# Shaping a nanobody against a SAM-dependent methyltransferase

This site on a SAM-dependent methyltransferase mixes aromatic and aliphatic side chains with charges of both signs. A binder has to cover the greasy surfaces while offering partners to any polar groups it shields from water.

The target sequence: MAREYTARFPDWSTDLPLEKALLTAFAELVQTGGGRGGGTGPAADGGSGRGGGTGPVADAGSGRGGATAPVADVGSGPGGLTARLHALGLPVFGVDVSPRMVALAREAYPDLRFHVGSMTSLDLPPASLSGLTALYSTIHVPDEALPTVFAEFHRVLLPGAPALLAFQTSSSPEKTDHLHLSERFGHEIDLDYWFRPVNTIAALLEEAGLRVWARVEREPEGEETRGRGYVVARKDG

The starting nanobody (VHH): QLQLVESGGGLVQAGGSMRLSCAASRNIINYVVGWHRQAPGKQRELVAKIFLIEINYADSVKGRFTISRDNTKNTVYLQMNSLKVEDTAVYYCAAFHYGSIDDYWGQGTQVTVSS

Predicted complex (target, then binder):
């Protein structure tokens, strides 16, 4: 029941024209070899193969990281955007710090993989991902932890691989806004939100060795109280 | 943007039943959807909420009200049984996605329970 419905009802954010276009562009960047593109060549089997030979696989393990290397959706929540990335043909899995969200995502999308984990210390080898998304998830990370998060993004990405970040922006181009919510829909919660200018996020990504390829800012639409920022960055190759 | 439209309110006798509907303008499967109510002179309160398989009720309605969802129709329902005069209020459908700070609210529908 739930599996059938999740396959037919994509997340709200993927219906917005700009976000849809950016997710598609990200997927194309991954698929055109944003990483080194080692793939499943003959060196992965240790012998002769279609590519013939013993060469570069012995040197770098680059064969593990090509266009078939996984994509991580970091801060995947209930899994809707992870499912959208999967529908675009990406070999995506989700990571979220909340065991509750991971449990809900696994139930909603049983054919996808979700893991409990922190973006400050991803349980992944270096240079193992062909791409990474952080969609509306870094807004919960305080300023003192952001450099650690972006260093982790850099560490796990293959050279040249793209990262796509999406977030609500601050009300000023020069400062971070902080919002603490103690209640939502009548229930006690304890959530912090940090809304940052696009250029603040872009600068922190650059400092972590993730070169900013594009940045986009859009105005609020409809009932939205804040604009949106998007950054596509690449690990230097 | 997400739009929510409530329907099904009206006048009902105490002890009776009524079903409210909240039709969404798009897919809401990954939204937290709640029914809230505001009685005259009181603050708005959560009545019931649904998020995937998780369902919660206010103590004052537990056992009498049932929230449910039909994702093929983008609609959330509130079945209200054993209605009491104190259930009289404007009932609002509201929704949010965890990736957003924005809450979306319907216009409200009046429920009046007469004795």

All structures and outcomes here are model predictions, not experimental results. Numbering is sequential along each chain, with no antibody scheme. Each trial edits the parent, the best binder so far, and is compared with it.

## H97N and D102S

What happens when two CDR3 residues become smaller and neutral? H97N with D102S is a predicted loss. In the parent, H97 hydrogen-bonds to target W12, while D102 engages target T225 and R228. The variant cannot be placed reliably, and neither edit can be blamed alone.

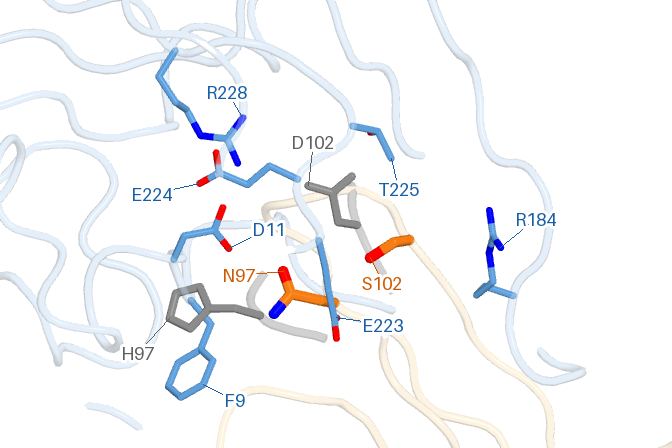
H97N and D102S, with old side chains gray, new ones orange, and target residues including D11, T225 and R228 blue. In every panel, a dashed line is a polar contact in that particular model; some don't hold up in repeat predictions, and the text doesn't count them.

## I101L

Can leucine replace its isomer in CDR3? I101L is strongly disfavored by the calculation. I101 nestles against target Y193, F195 and R226. The variant has no dependable structure, but the result suggests that branching matters as well as hydrophobicity.

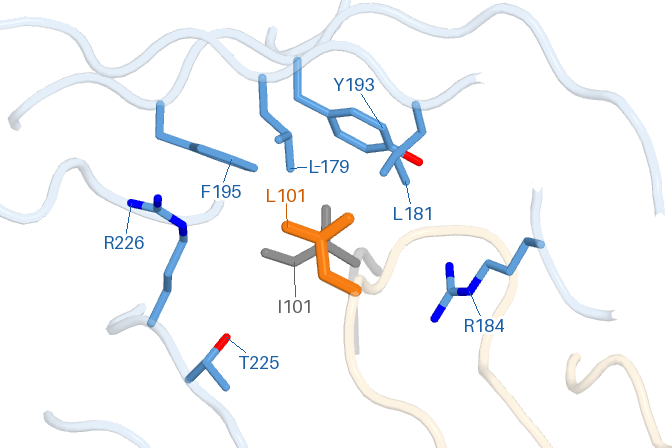
I101L beside target Y193, F195 and R226.

## G99S

What does a small side chain do at this CDR3 glycine? G99S improves predicted binding and is carried forward. Serine keeps the backbone hydrogen bond to target Q168 and adds packing against target Y136, which may explain the gain.

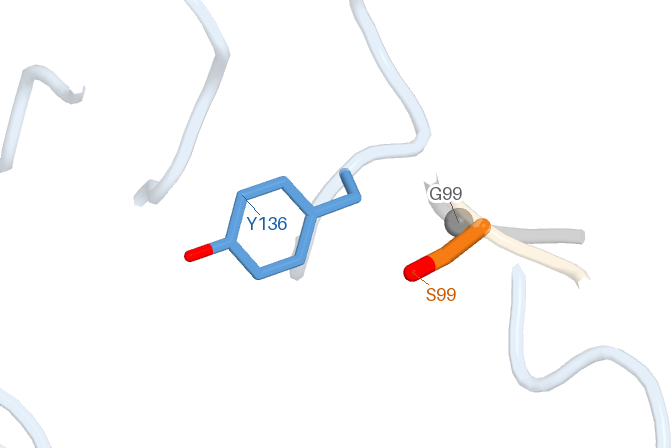
G99S beside target Y136.

## R26N and A94I

How does removing a CDR1 charge combine with adding CDR3 bulk? R26N with A94I is a large predicted loss. Binder position 26 trades a hydrogen bond to the backbone of target W12 for packing, while position 94 still meets target F185. Either the missing bond or crowding could contribute.

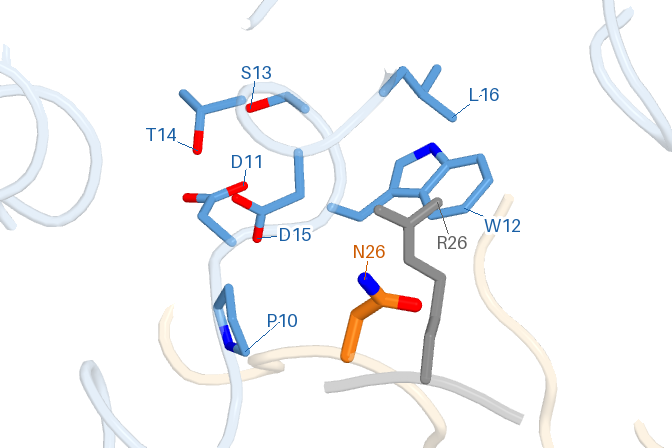
R26N near target W12 and D15.

## R26P and S99N

What about proline in CDR1 and an amide in CDR3? R26P with S99N reduces predicted binding. N99 adds a hydrogen bond to target H140, but P26 loses the one to target W12, and the binder shifts. Their separate effects are unknown.

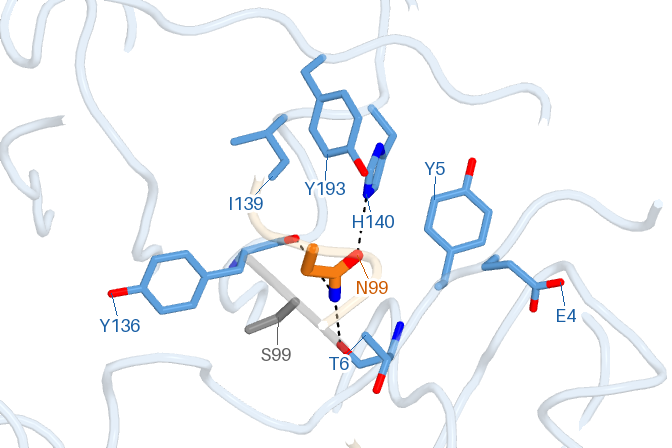
S99N near target Y136 and H140.

## D103Y

Can a ring stand in for this CDR3 acid? The D103Y variant is expected to be a much weaker binder. D103 forms a salt bridge with target R184, which neutral tyrosine cannot reproduce. That is a plausible cause, though the variant's placement is uncertain.

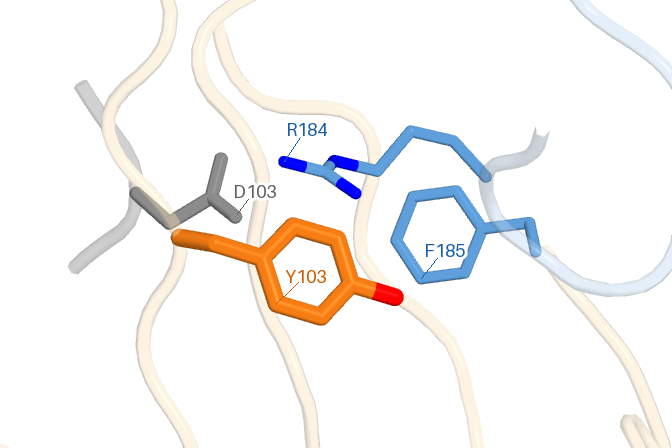
D103Y beside target R184 and F185.

## L52N and Y104H

How do more polar residues fare in CDR2 and CDR3? The calculation strongly disfavors L52N with Y104H. L52 rests on target P78 and L104, and Y104 on target E223. Both replacements only graze the surface, suggesting a cost from lost packing.

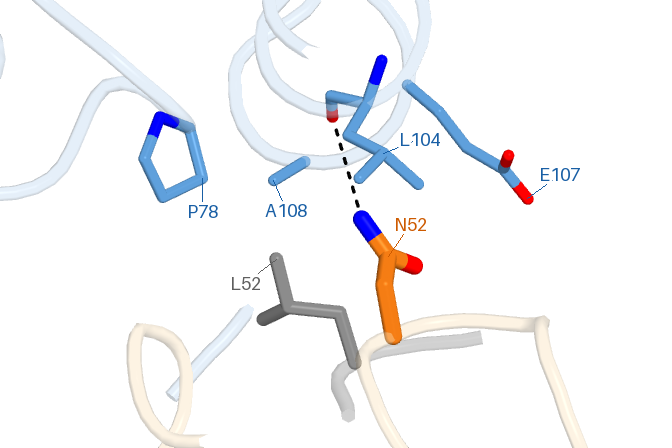
L52N near target P78, L104 and A108.

## A95R

What if a CDR3 alanine becomes long and charged? A95R sharply reduces predicted binding. Alanine scarcely reaches target F185, and the variant has no trustworthy placement. Arginine may be too large here, but the contacts do not settle it.

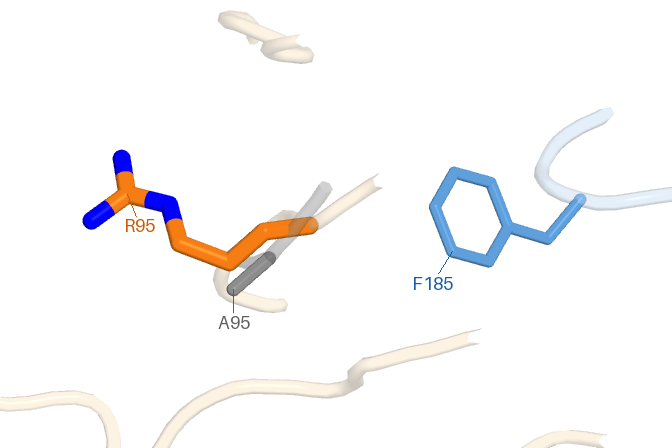
A95R near target F185.

## V32I

What does one extra carbon do in CDR1? V32I brings a large predicted loss. Valine only brushes target F185, whereas isoleucine packs against target F185 and H187. Elsewhere, binder K49 approaches the likewise positive target R100, so repulsion may outweigh the added packing.

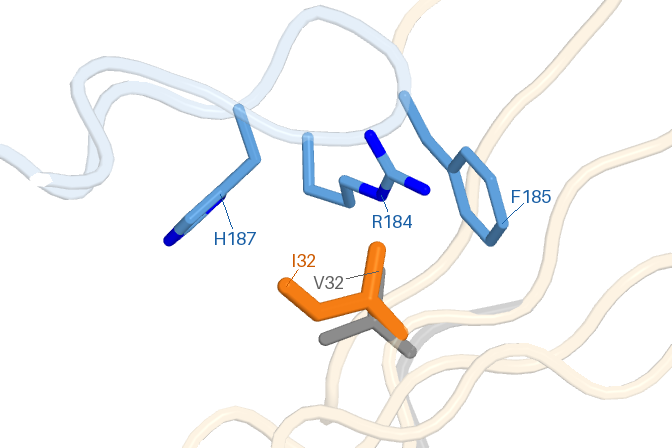
V32I beside target F185 and H187.

## G34S

How does serine suit this CDR1 glycine position? G34S is disfavored by the calculation. Both residues make only glancing contact with target F185, so the local contacts do not explain the result.

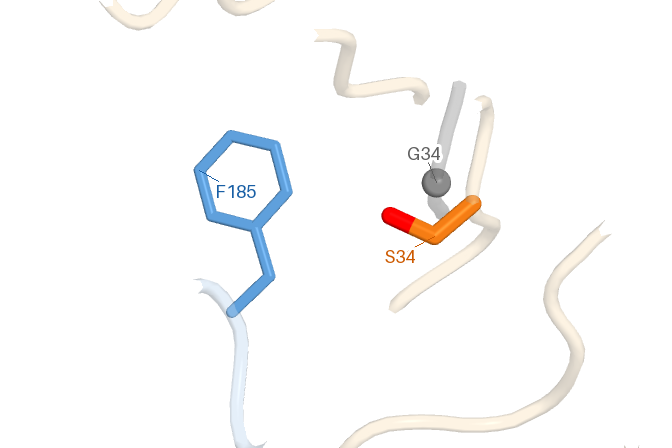
G34S near target F185.

## I29F and S99G

What follows from adding a CDR1 ring and restoring the CDR3 glycine? I29F with S99G is a predicted gain and becomes the parent. I29 hardly touches the target, whereas F29 lies against target R8, A108 and Y109. Binder N30 also gains a hydrogen bond to the backbone of target G80.

G99 gives up target Y136 but keeps its backbone bond to target Q168. This design differs from the start only by I29F, so its advantage over the start belongs to phenylalanine.

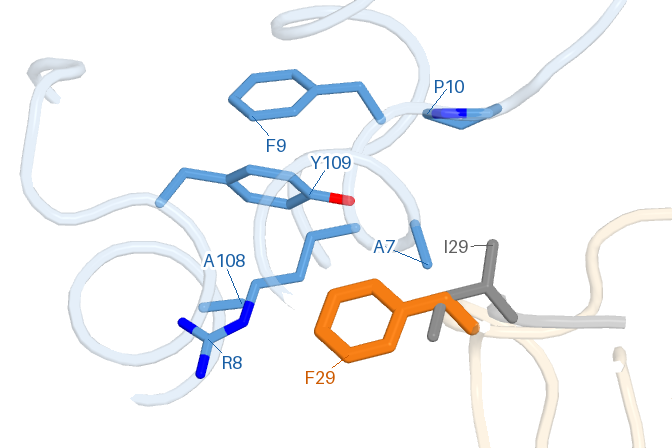
I29F among target R8, A108 and Y109.

## I53S

Does this CDR2 position prefer a hydrocarbon or a hydroxyl? With I53S, the design is expected to be a stronger binder, and the edit is kept. Isoleucine leans on target E107, while serine hydrogen-bonds to it. A hydroxyl probably makes a better neighbor for that carboxylate.

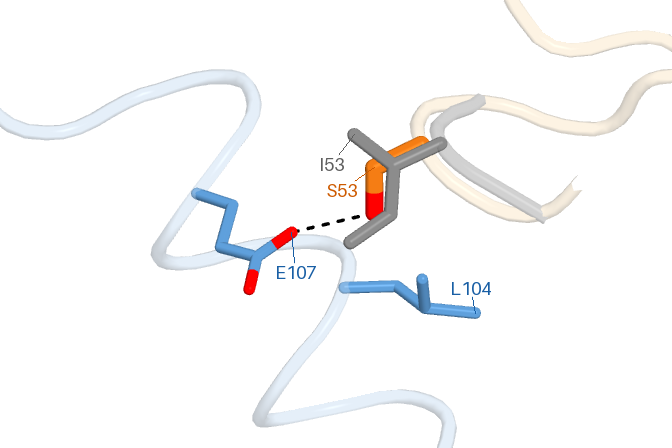
I53S beside target L104 and E107.

## D102R

What does reversing a CDR3 charge do? D102R greatly reduces predicted binding. The backbone bond to target R184 survives, but the hydrogen bonds to target T225 and the salt bridge with target R228 disappear. An acid appears better matched to these partners.

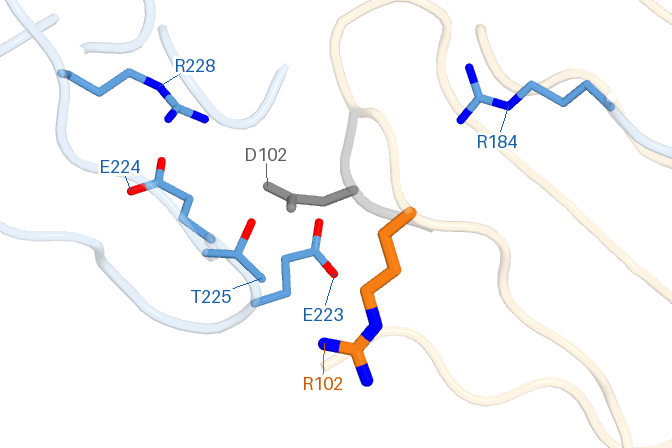
D102R near target R184, T225 and R228.

## R26D and A94D

How do new acids in CDR1 and CDR3 fare? R26D with A94D gives a predicted loss. In this parent, R26 forms a salt bridge with target D15, and D26 puts a like charge there instead. D94 also loses most of alanine's contact with target F185. Either change could be costly.

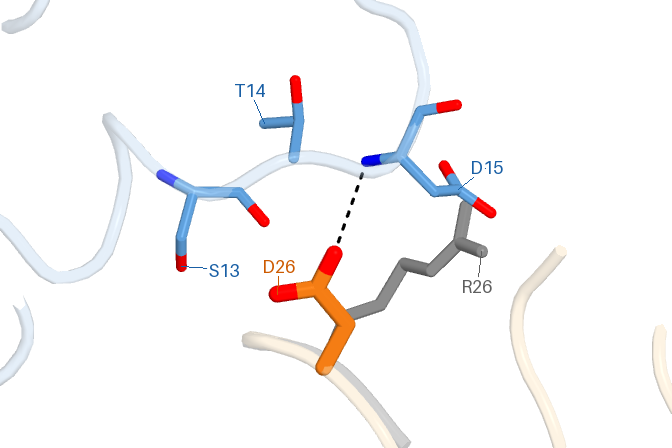
R26D near target S13, T14 and D15.

## F96Y

Does adding a hydroxyl to a CDR3 ring matter? F96Y leaves predicted binding essentially unchanged, and the parent stays. Both rings sit against target R184 and F185, suggesting that the shared aromatic surface does the work.

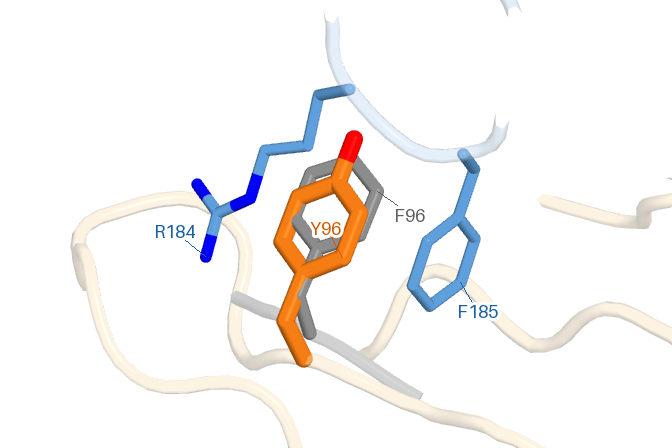
F96Y beside target R184 and F185.

## S100R

What happens when a CDR3 serine becomes arginine? The calculation disfavors S100R. The new arginine forms a salt bridge with target E19 and contacts target Y136 and Q168. However, binder positions 100 and 102 both lose backbone hydrogen bonds to target R184, which may be worth more than the additions.

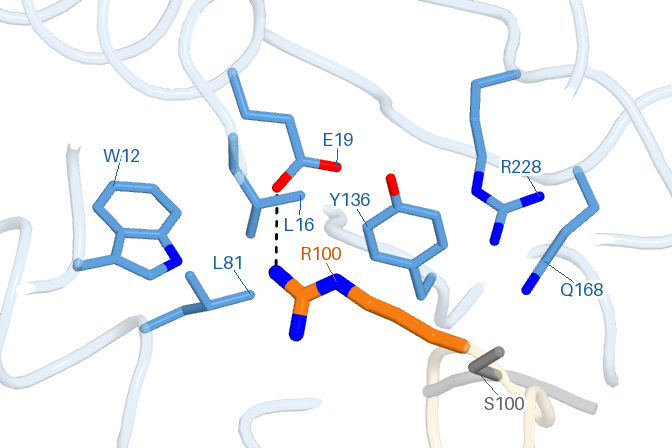
Binder S100R near target E19, Y136 and Q168.

## F51L

Does this CDR2 position need a ring? Predicted binding is about the same with F51L, which is not carried forward. Phenylalanine covers target P78, M101 and L104, while leucine keeps only the last. New contacts elsewhere, including binder F29 against target R8, may compensate.

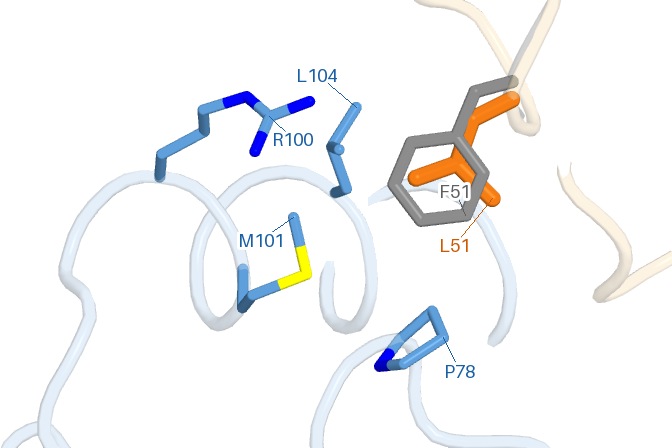
F51L near target P78, M101 and L104.

## What this target wants from a binder

The best design carries I29F and I53S and is expected to be a much stronger binder than the start.

Its sequence: QLQLVESGGGLVQAGGSMRLSCAASRNIFNYVVGWHRQAPGKQRELVAKIFLSEINYADSVKGRFTISRDNTKNTVYLQMNSLKVEDTAVYYCAAFHYGSIDDYWGQGTQVTVSS

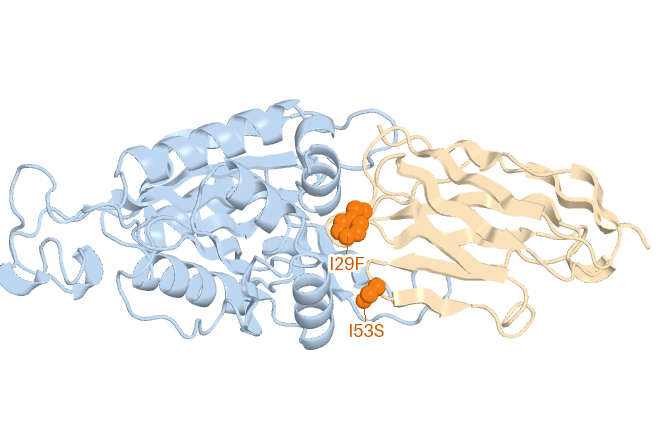
The final complex, with the target pale blue, the binder pale orange, and the side chains changed by I29F and I53S as orange spheres.

In CDR3, the predictions favor isoleucine at 101 against target Y193 and F195, with acids at 102 and 103 facing target R228 and R184 respectively. The favored loop also makes backbone hydrogen bonds to target Q168 and R184. Position 96 accepts phenylalanine or tyrosine. Position 99 suits a small residue: serine is favored in the starting design but is untested alongside F29.

In CDR1 and CDR2, they favor an aromatic at 29 against target A108 and Y109, and a small hydrogen-bond donor at 53 beside target E107. Either phenylalanine or leucine serves at 51. Keeping binder R26 and L52 looks prudent, although both change only in paired edits.

The predictions argue against extra bulk at binder positions 32, 34, 95 and possibly 94, all near target F185. They also disfavor removing the CDR3 acids, or gaining side-chain contacts at the expense of that loop's backbone hydrogen bonds.